# Fitting an antibody Fv to a GIY-YIG domain protein

This site on a bacterial GIY-YIG domain-containing protein poses a mixed chemical problem. An isoleucine-rich loop needs nonpolar cover, its backbone needs hydrogen-bond partners, and the nearby strands carry both positive and negative charges.

Target: MVNDMAQEEIVTVIGSSGQKYEFAVFRWGQAFNPVGGVYLVLRKRIGIISTHDILYIGQTGDLSERFDDHHKQGCFDRNARTHIGVRVENLEAARLAIERDRLGNYKTACNF

Starting Fv: VH: EVQLVQSGAEVKKPGESLKISCKGSGYSFTDKYFHWVRQAPGQRLEWMGSIDTVDGEPAYNQKFKDRFVFSLDTSVSTAYLQISSLKAEDTAVYYCAREGKNKNLYWGQGTTVTVSS VL: DIQMTQSPSSVSASVGDRVTITCSASQGFDDPFNWYQQKPGKAPKLLIYHISNLASGVPSRFSGSGSGTDFTLTISSLQPEDFATYYCQYDYDEDQTFGGGTKLEIK

This is the structural model for those sequences.
Amino acid sequence: MVNDMAQEEIVTVIGSSGQKYEFAVFRWGQAFNPVGGVYLVLRKRIGIISTHDILYIGQTGDLSERFDDHHKQGCFDRNARTHIGVRVENLEAARLAIERDRLGNYKTACNF
Amino acid sequence: EVQLVQSGAEVKKPGESLKISCKGSGYSFTDKYFHWVRQAPGQRLEWMGSIDTVDGEPAYNQKFKDRFVFSLDTSVSTAYLQISSLKAEDTAVYYCAREGKNKNLYWGQGTTVTVSS
Amino acid sequence: DIQMTQSPSSVSASVGDRVTITCSASQGFDDPFNWYQQKPGKAPKLLIYHISNLASGVPSRFSGSGSGTDFTLTISSLQPEDFATYYCQYDYDEDQTFGGGTKLEIK
């Protein structure tokens, strides 16, 4: 994925199943390795205690290419996206299950 | 463990300048902000502004856009607050603060600044 | 410009009492609202973040609630160590503003 020594934040989301999922958070434009993963598109609102708005929940077989010309890029830009949360998962069935579980618990601006 | 250690107390005369340091220890966060908050004796807390640790971009409360400069030295994980043309009204305790992991909030111990003739 | 009106400015109460402190914002907004406790000579301590989330290590007798322009900190059963000044804070962007404070005195 990336060097975890540079990892700045963890964002935790809870699926409709109650399962906890941790995502490593990076600024938009971060280069990723060509691995599969589940991801969040985020707007970080800055405060003494910052807020992360989840704009989009997705998965891909290749994180290195997913954020170039994304089909929802217009929605991300209109909603002032700032960051990406990622969790590596190379098994497609697992990625789809995690995506479904998280989407069952969150209403995002850009998934619908 | 993240700790914020600020420079020591300052006694100054009006018109002088000072520079307060806030040194972080622990892992450096490239997506975190240092916040500056001051508190004059007997008064409420005032948010002065913040500085982005990635690009050094400051954001100032409108009240503090003049005479106050935030800066960073990322090589030593230190944020700075520089105050020029000191006034008696600048007498306060100055705090730095930073969000850590899992919404934990870390404060410096405060730097007492006294400005008197 | 967001103005924060915090009330009461002081309260005197007995151990075991329920205490309620209120903050009103001049404009409604999404939920970046925090509460802090400050004892003399110390940095503030975060109690509640984003309206109702209890900060780590804070006793469960503290709770936060509110929406729109009106926000409340409640201490359900006052303890001697709760003697302090309490501040609300709107915590977003360049308009971050603290309330005027509520000094809580134990009878």
């Amino acid at each position: 994925m990336v060097n975890d020594m540079a990892q700045e934040e963890i964002v935790t989301v809870i699926g409709s199943s109650g399962q906890k999922y941790e995502f490593a958070v990076f600024r938009w434009g971060q280069a990723f390795n060509p691995v599969g993963g589940v991801y969040l598109v985020l707007r970080k609102r800055i405060g003494i205690i910052s807020t992360h708005d989840i704009l989009y929940i997705g998965q891909t077989g290749d994180l290195s290419e997913r954020f170039d010309d994304h089909h929802k890029q217009g929605c991300f830009d209109r909603n002032a996206r700032t960051h990406i949360g990622v969790r590596v998962e190379n098994l497609e069935a697992a990625r789809l299950a995690i995506e479904r579980d998280r989407l069952g618990n969150y209403k995002t601006a850009c998934n619908f | 463990e993240v700790q914020l250690v600020q420079s020591g107390a300052e006694v100054k005369k009006p018109g002088e300048s000072l520079k307060i340091s806030c040194k972080g220890s622990g892992y450096s966060f490239t997506d975190k902000y240092f916040h500056w908050v001051r508190q004059a004796p007997g008064q409420r807390l005032e948010w002065m502004g913040s500085i982005d640790t990635v690009d050094g971009e400051p954001a100032y409360n409108q009240k503090f856009k003049d005479r106050f400069v935030f800066s960073l030295d990322t090589s030593v994980s230190t944020a700075y607050l520089q105050i020029s043309s000191l006034k008696a009204e600048d007498t306060a305790v100055y705090y730095c603060a930073r969000e850590g992991k899992n919404k934990n909030l870390y404060w410096g111990q405060g730097t007492t600044v006294t400005v008197s003739s | 410009d967001i103005q924060m009106t915090q009330s009461p400015s002081s309260v005197s109460a007995s151990v075991g009492d329920r205490v309620t402190i209120t903050c009103s914002a001049s404009q409604g907004f999404d939920d970046p609202f925090n509460w802090y406790q400050q004892k003399p000579g110390k940095a503030p301590k975060l109690l509640i973040y984003h309206i109702s989330n209890l900060a780590s290590g804070v006793p469960s007798r503290f709770s936060g609630s509110g929406s729109g322009t009106d926000f409340t900190l409640t201490i359900s059963s006052l303890q001697p160590e709760d003697f302090a000044t309490y501040y609300c804070q709107y915590d977003y962007d360049e308009d971050q503003t603290f309330g005027g404070g509520t000094k809580l005195e134990i009878k």

All structures and binding effects here are computed estimates, which only experiments could confirm. Numbering is sequential along each chain. Binder residues carry VH or VL, and unprefixed residues belong to the target.

At the start, VH H35, VH W47 and VH L105 surround target I48, while VL L46 and VL Y49 help cover I49. VL D91, VL H50 and VH E99 hydrogen-bond to the loop's backbone. Each mutant is built from and compared with the template, the best design so far.

## VH N102R

This change is predicted to boost binding. The CDR-H3 asparagine has no steady target contact, whereas arginine lies against I10 and forms a salt bridge with E22. Its long, positively tipped side chain probably suits this pairing of nonpolar and acidic residues. VH K32 and VH R98 also gain contacts with E8. The mutant becomes the template.

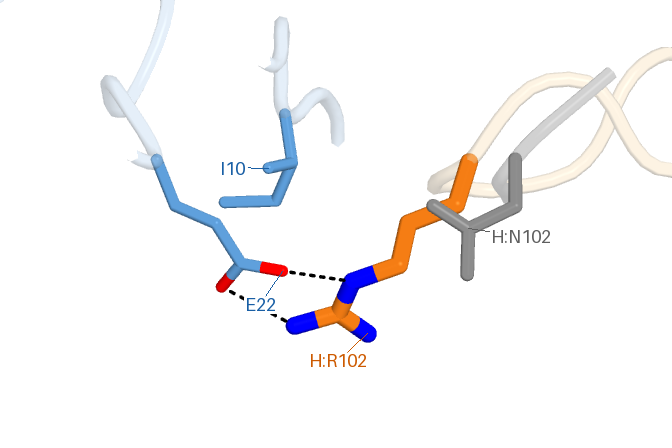
VH N102R beside target I10 and E22, with the old side chain gray, the new one orange and target residues blue. Here and below, any dashes link polar atoms that lie close in one sampled model; the text follows the consensus of the predictions, so the two can differ.

## VH K32R

The mutant scores about level with the template, which stays. In CDR-H1, arginine preserves the lysine's hydrogen bond to the E8 backbone but rests against E9 instead of E8. VH R98 loses its salt bridge to E8, apparently at little net cost.

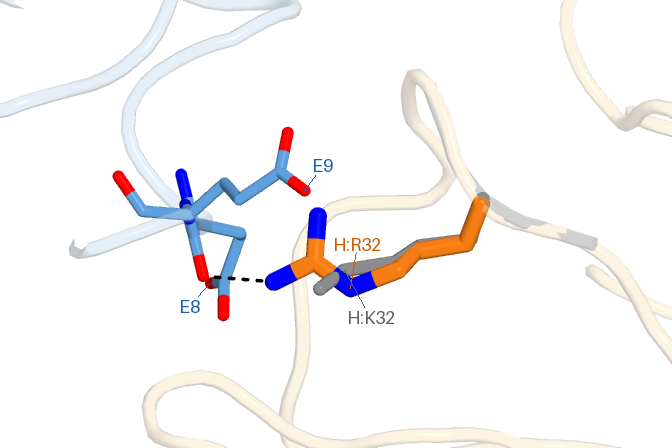
VH K32R with target E8 and E9.

## VH S50T and VL H50F

The pair is predicted to diminish binding and is dropped. Serine and threonine in CDR-H2 both merely graze I46. In CDR-L2, phenylalanine keeps the histidine's packing against I49 and T51 but cannot replace its hydrogen bonds to the I49 and S50 backbone. That loss is a plausible cause, though neither change is tested alone.

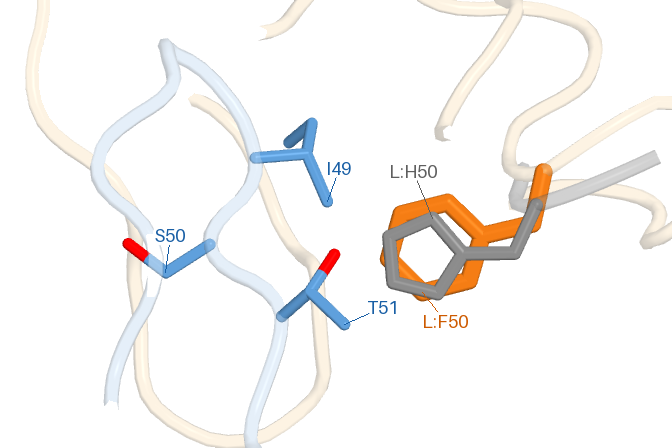
VL H50F with target I49, S50 and T51.

## VL D91I and VL Q96T

This mutant is expected to be a weaker binder, so the template stands. In CDR-L3, VL D91 nestles against G47 and I48 and hydrogen-bonds to the backbone of I48 and I49. Isoleucine has no polar group to do this and only brushes the target. VL T96 loses the glutamine's faint loop contact, and the pose shifts. The aspartate may help hold the loop in register.

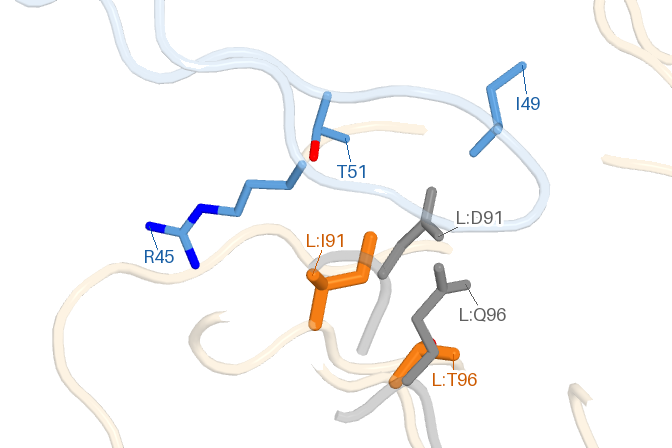
VL D91I and VL Q96T near target R45, I49 and T51, with the old binder overlaid on the new pose.

## VH Y33W and VH E99P

Together these score far below the template and are discarded. Beforehand, VH Y33 covers I46 and VH E99 hydrogen-bonds to S50. The mutant cannot be placed reliably on the target, so its contacts are unknown. Proline could distort CDR-H3, or tryptophan could crowd the target loop.

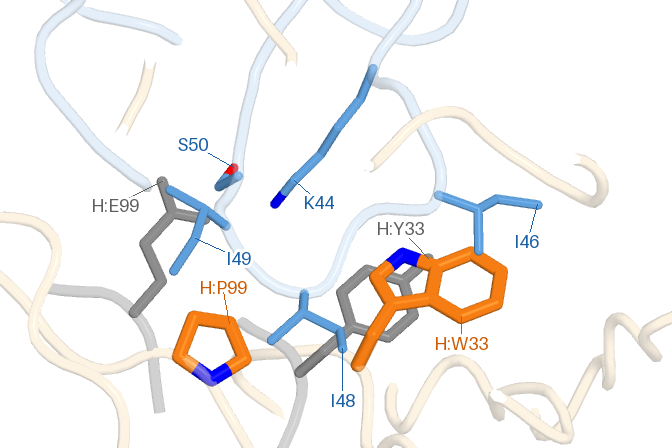
VH Y33W and VH E99P with target K44, I46, I48, I49 and S50.

## VL P32Y

Predicted binding diminishes, and proline stays. Tyrosine turns a glancing CDR-L1 contact with T51 into fuller packing, but VH K101 loses its contacts with E8 and I10, including a backbone hydrogen bond. The larger ring may improve the local fit at the expense of the other side of the interface.

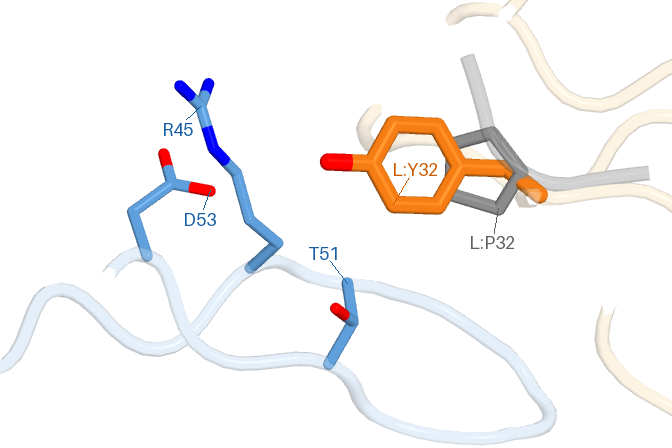
VL P32Y with target R45, T51 and D53.

## VH G100A

The alanine mutant scores below the template and is set aside. The CDR-H3 glycine scarcely reaches E8, and alanine makes no steady contact, yet VH S28, VH K32 and VH R98 all lose polar bonds to E8. Glycine's small size or backbone freedom may let its neighbors settle there.

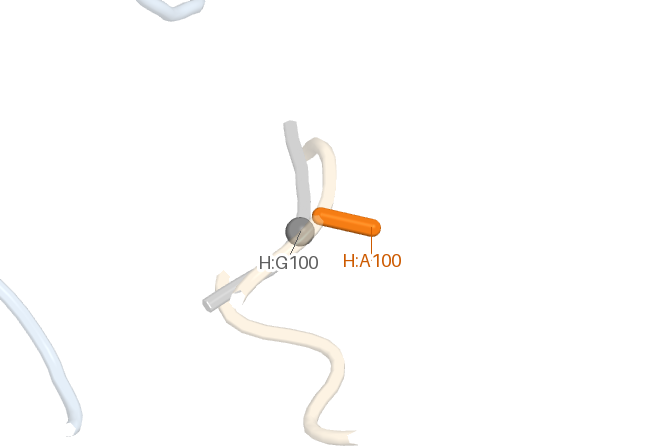
Close-up of VH G100A, with no target residue near enough to draw.

## VH K32Y and VH Y33S

Expected binding is essentially unchanged, and neither change is kept. VH Y32 lies against E8 and E9 without the lysine's backbone hydrogen bond, while VH S33 gives up the packing on I46. Gains and losses may cancel, or both changes may matter little in this template.

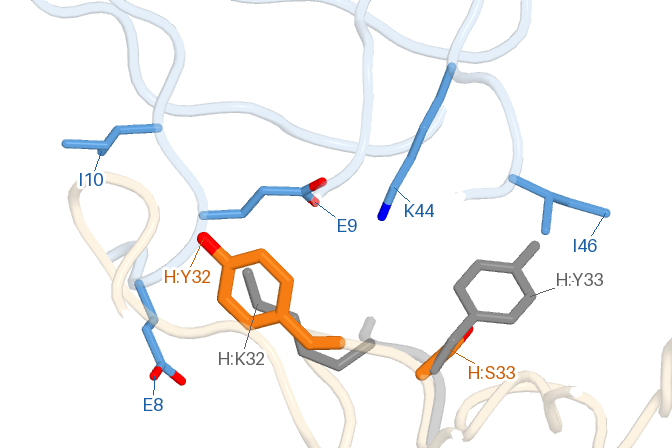
VH K32Y and VH Y33S with target E8, E9, I10, K44 and I46.

## VL N34F and VL Y92N

A weaker binder is expected from this pair, leaving the template in place. Phenylalanine in CDR-L1 adds packing against I49, but asparagine in CDR-L3 loses the tyrosine's contact with R45, and VH S28 lets go of E8. The extra nonpolar cover seems insufficient to compensate, although either change could be responsible.

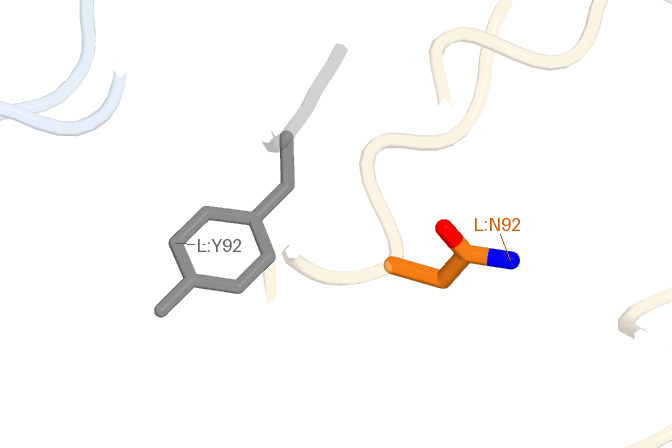
VL Y92N, with the old binder overlaid on the new pose and no target residue near enough to draw.

## VH L105F and VL D31S

These changes are predicted to diminish binding sharply and are not kept. In the template, VH L105 fits against I48 and I49, and VL D31 forms a salt bridge with R45. No dependable model of the mutant complex emerges. Crowding by the rigid ring and loss of the negative charge are both possible explanations.

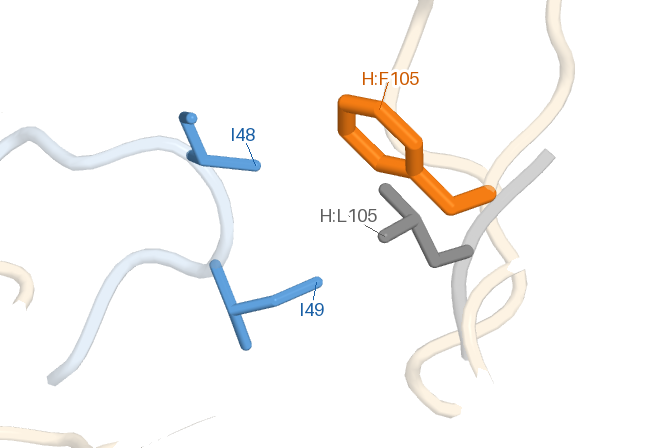
VH L105F with target I48 and I49.

## VH E99Q and VL Y92D

This mutant scores above the template and replaces it. VH E99 holds a negative charge close to target E9. Glutamine removes that likely repulsion while still touching I49 and hydrogen-bonding to the S50 backbone. Meanwhile, VL D92 exchanges the tyrosine's packing on R45 for a salt bridge. Both changes improve the charge match, and this mutant alone cannot separate them.

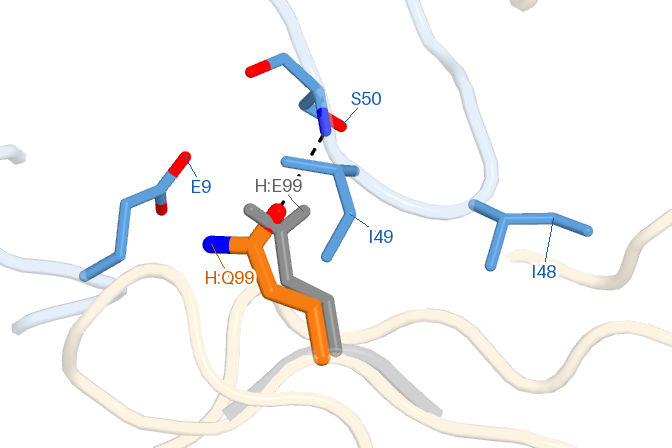
VH E99Q with target E9, I48, I49 and S50.

## VL D92Y

The reversion scores on a par with the template, which retains aspartate. Tyrosine gives up the R45 salt bridge but lies along that arginine and hydrogen-bonds to R43. Either way of engaging this basic patch seems adequate, which points to VH E99Q as the main source of the preceding gain.

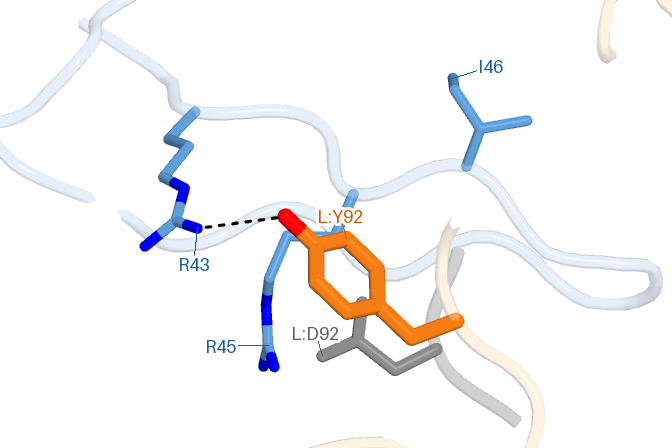
VL D92Y with target R43, R45 and I46.

## VH K101Q and VL Q96T

The mutant is expected to be a stronger binder and becomes the template. VH Q101 keeps the backbone-to-backbone hydrogen bond with I10, packs against E8 and E9 instead of I10, and adds hydrogen bonds to the side chain and backbone of Q7. An amide, able both to donate and to accept, seems well suited to this polar stretch. Target E9 also gains a hydrogen bond from VH Q99 and a salt bridge with VH K103.

Like the glutamine before it, VL T96 only skims the loop, but VL F98 now reaches I48. VL Q96T also appears in the lower-scoring mutant with VL D91I and is never tested alone, so the credit belongs to the pair.

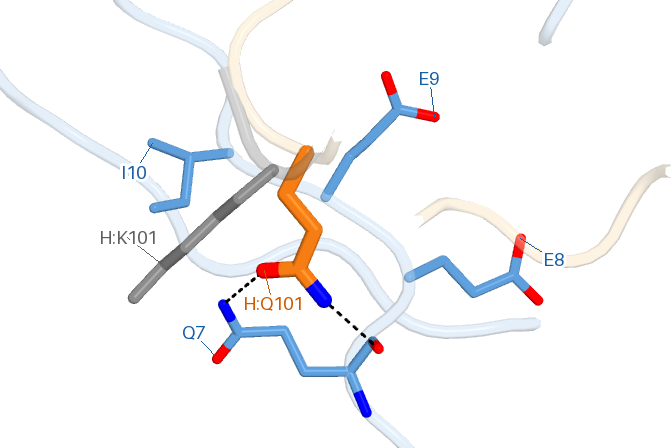
VH K101Q with target Q7, E8, E9 and I10.

## VH K32Y

On its own, this change is predicted to diminish binding, so lysine remains. Tyrosine trades the lysine's contacts with the M5 backbone and E8 for packing and a backbone hydrogen bond at E9. VH Q101 loses its hold on E8 and the Q7 backbone, and VL D92 its salt bridge to R45. The same tyrosine is tolerated alongside VH Y33S in an earlier template, so its cost probably depends on its neighbors.

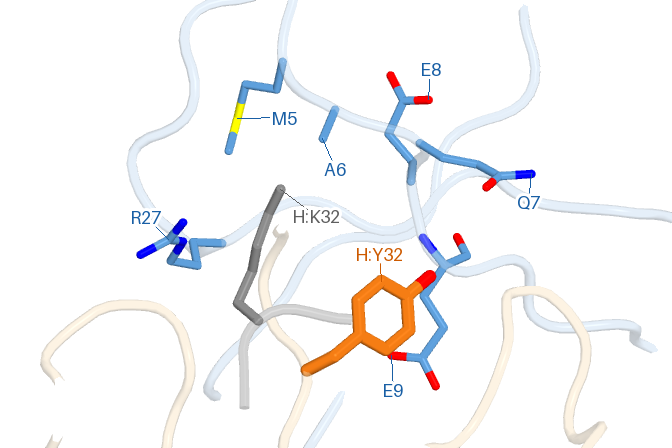
VH K32Y with target M5 through E9 and R27.

## VH Y33I and VL H50W

A much weaker binder is expected, and the template is unchanged. VH I33 still meets I46 but lacks the tyrosine's hydrogen bond to R27. VL W50 retains T51 while losing both the packing and the backbone hydrogen bond at I49. Contacts from VH D31 to K44 and from VH K32 to M5 also disappear. The result echoes the VL H50F mutant, although a second change again clouds the cause.

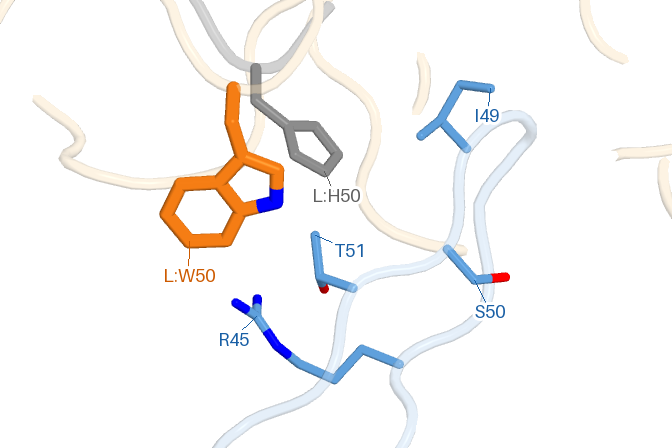
VL H50W with target R45, I49, S50 and T51.

## The resulting design

The best design is the template reached with VH K101Q and VL Q96T, which also carries VH N102R, VH E99Q and VL Y92D. It scores far above the starting Fv, and its interface is modelled with confidence.

Final Fv: VH: EVQLVQSGAEVKKPGESLKISCKGSGYSFTDKYFHWVRQAPGQRLEWMGSIDTVDGEPAYNQKFKDRFVFSLDTSVSTAYLQISSLKAEDTAVYYCARQGQRKNLYWGQGTTVTVSS VL: DIQMTQSPSSVSASVGDRVTITCSASQGFDDPFNWYQQKPGKAPKLLIYHISNLASGVPSRFSGSGSGTDFTLTISSLQPEDFATYYCQYDDDEDTTFGGGTKLEIK

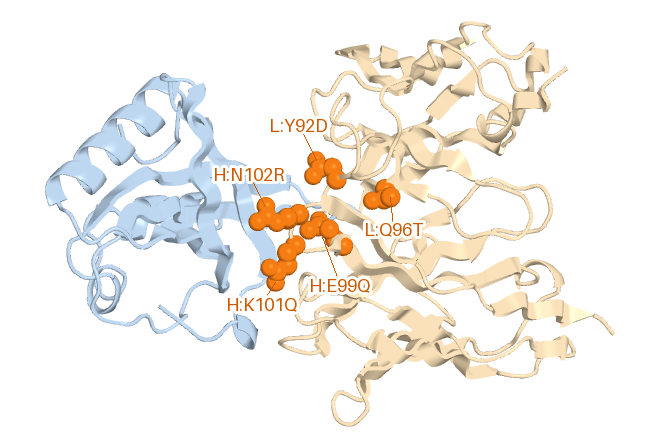
The whole complex, with the target pale blue, the binder pale orange and side chains that differ from the start as orange spheres.

## What this target wants from a binder

The predictions favor a nonpolar pocket for I48 and I49, built from VH W47, VH L105, VL L46, VL Y49 and VL F98. Polar side chains at VH H35, VL H50 and VL D91 supply hydrogen bonds to the loop backbone.

Along the acidic stretch, they favor neutral amides at VH 99 and VH 101, an arginine at VH 102 that reaches I10 and E22, and lysine at VH 32. Around R43 and R45, the model places aspartates at VL 31 and VL 93, and either aspartate or tyrosine serves at VL 92.

They argue against a negative charge at VH 99 and added bulk at VH G100 or VL P32. Less certainly, since the evidence comes from paired changes, they disfavor proline at VH 99, a ring at VH 105, and nonpolar replacements for VL H50 or VL D91 that sacrifice hydrogen bonds to the target backbone.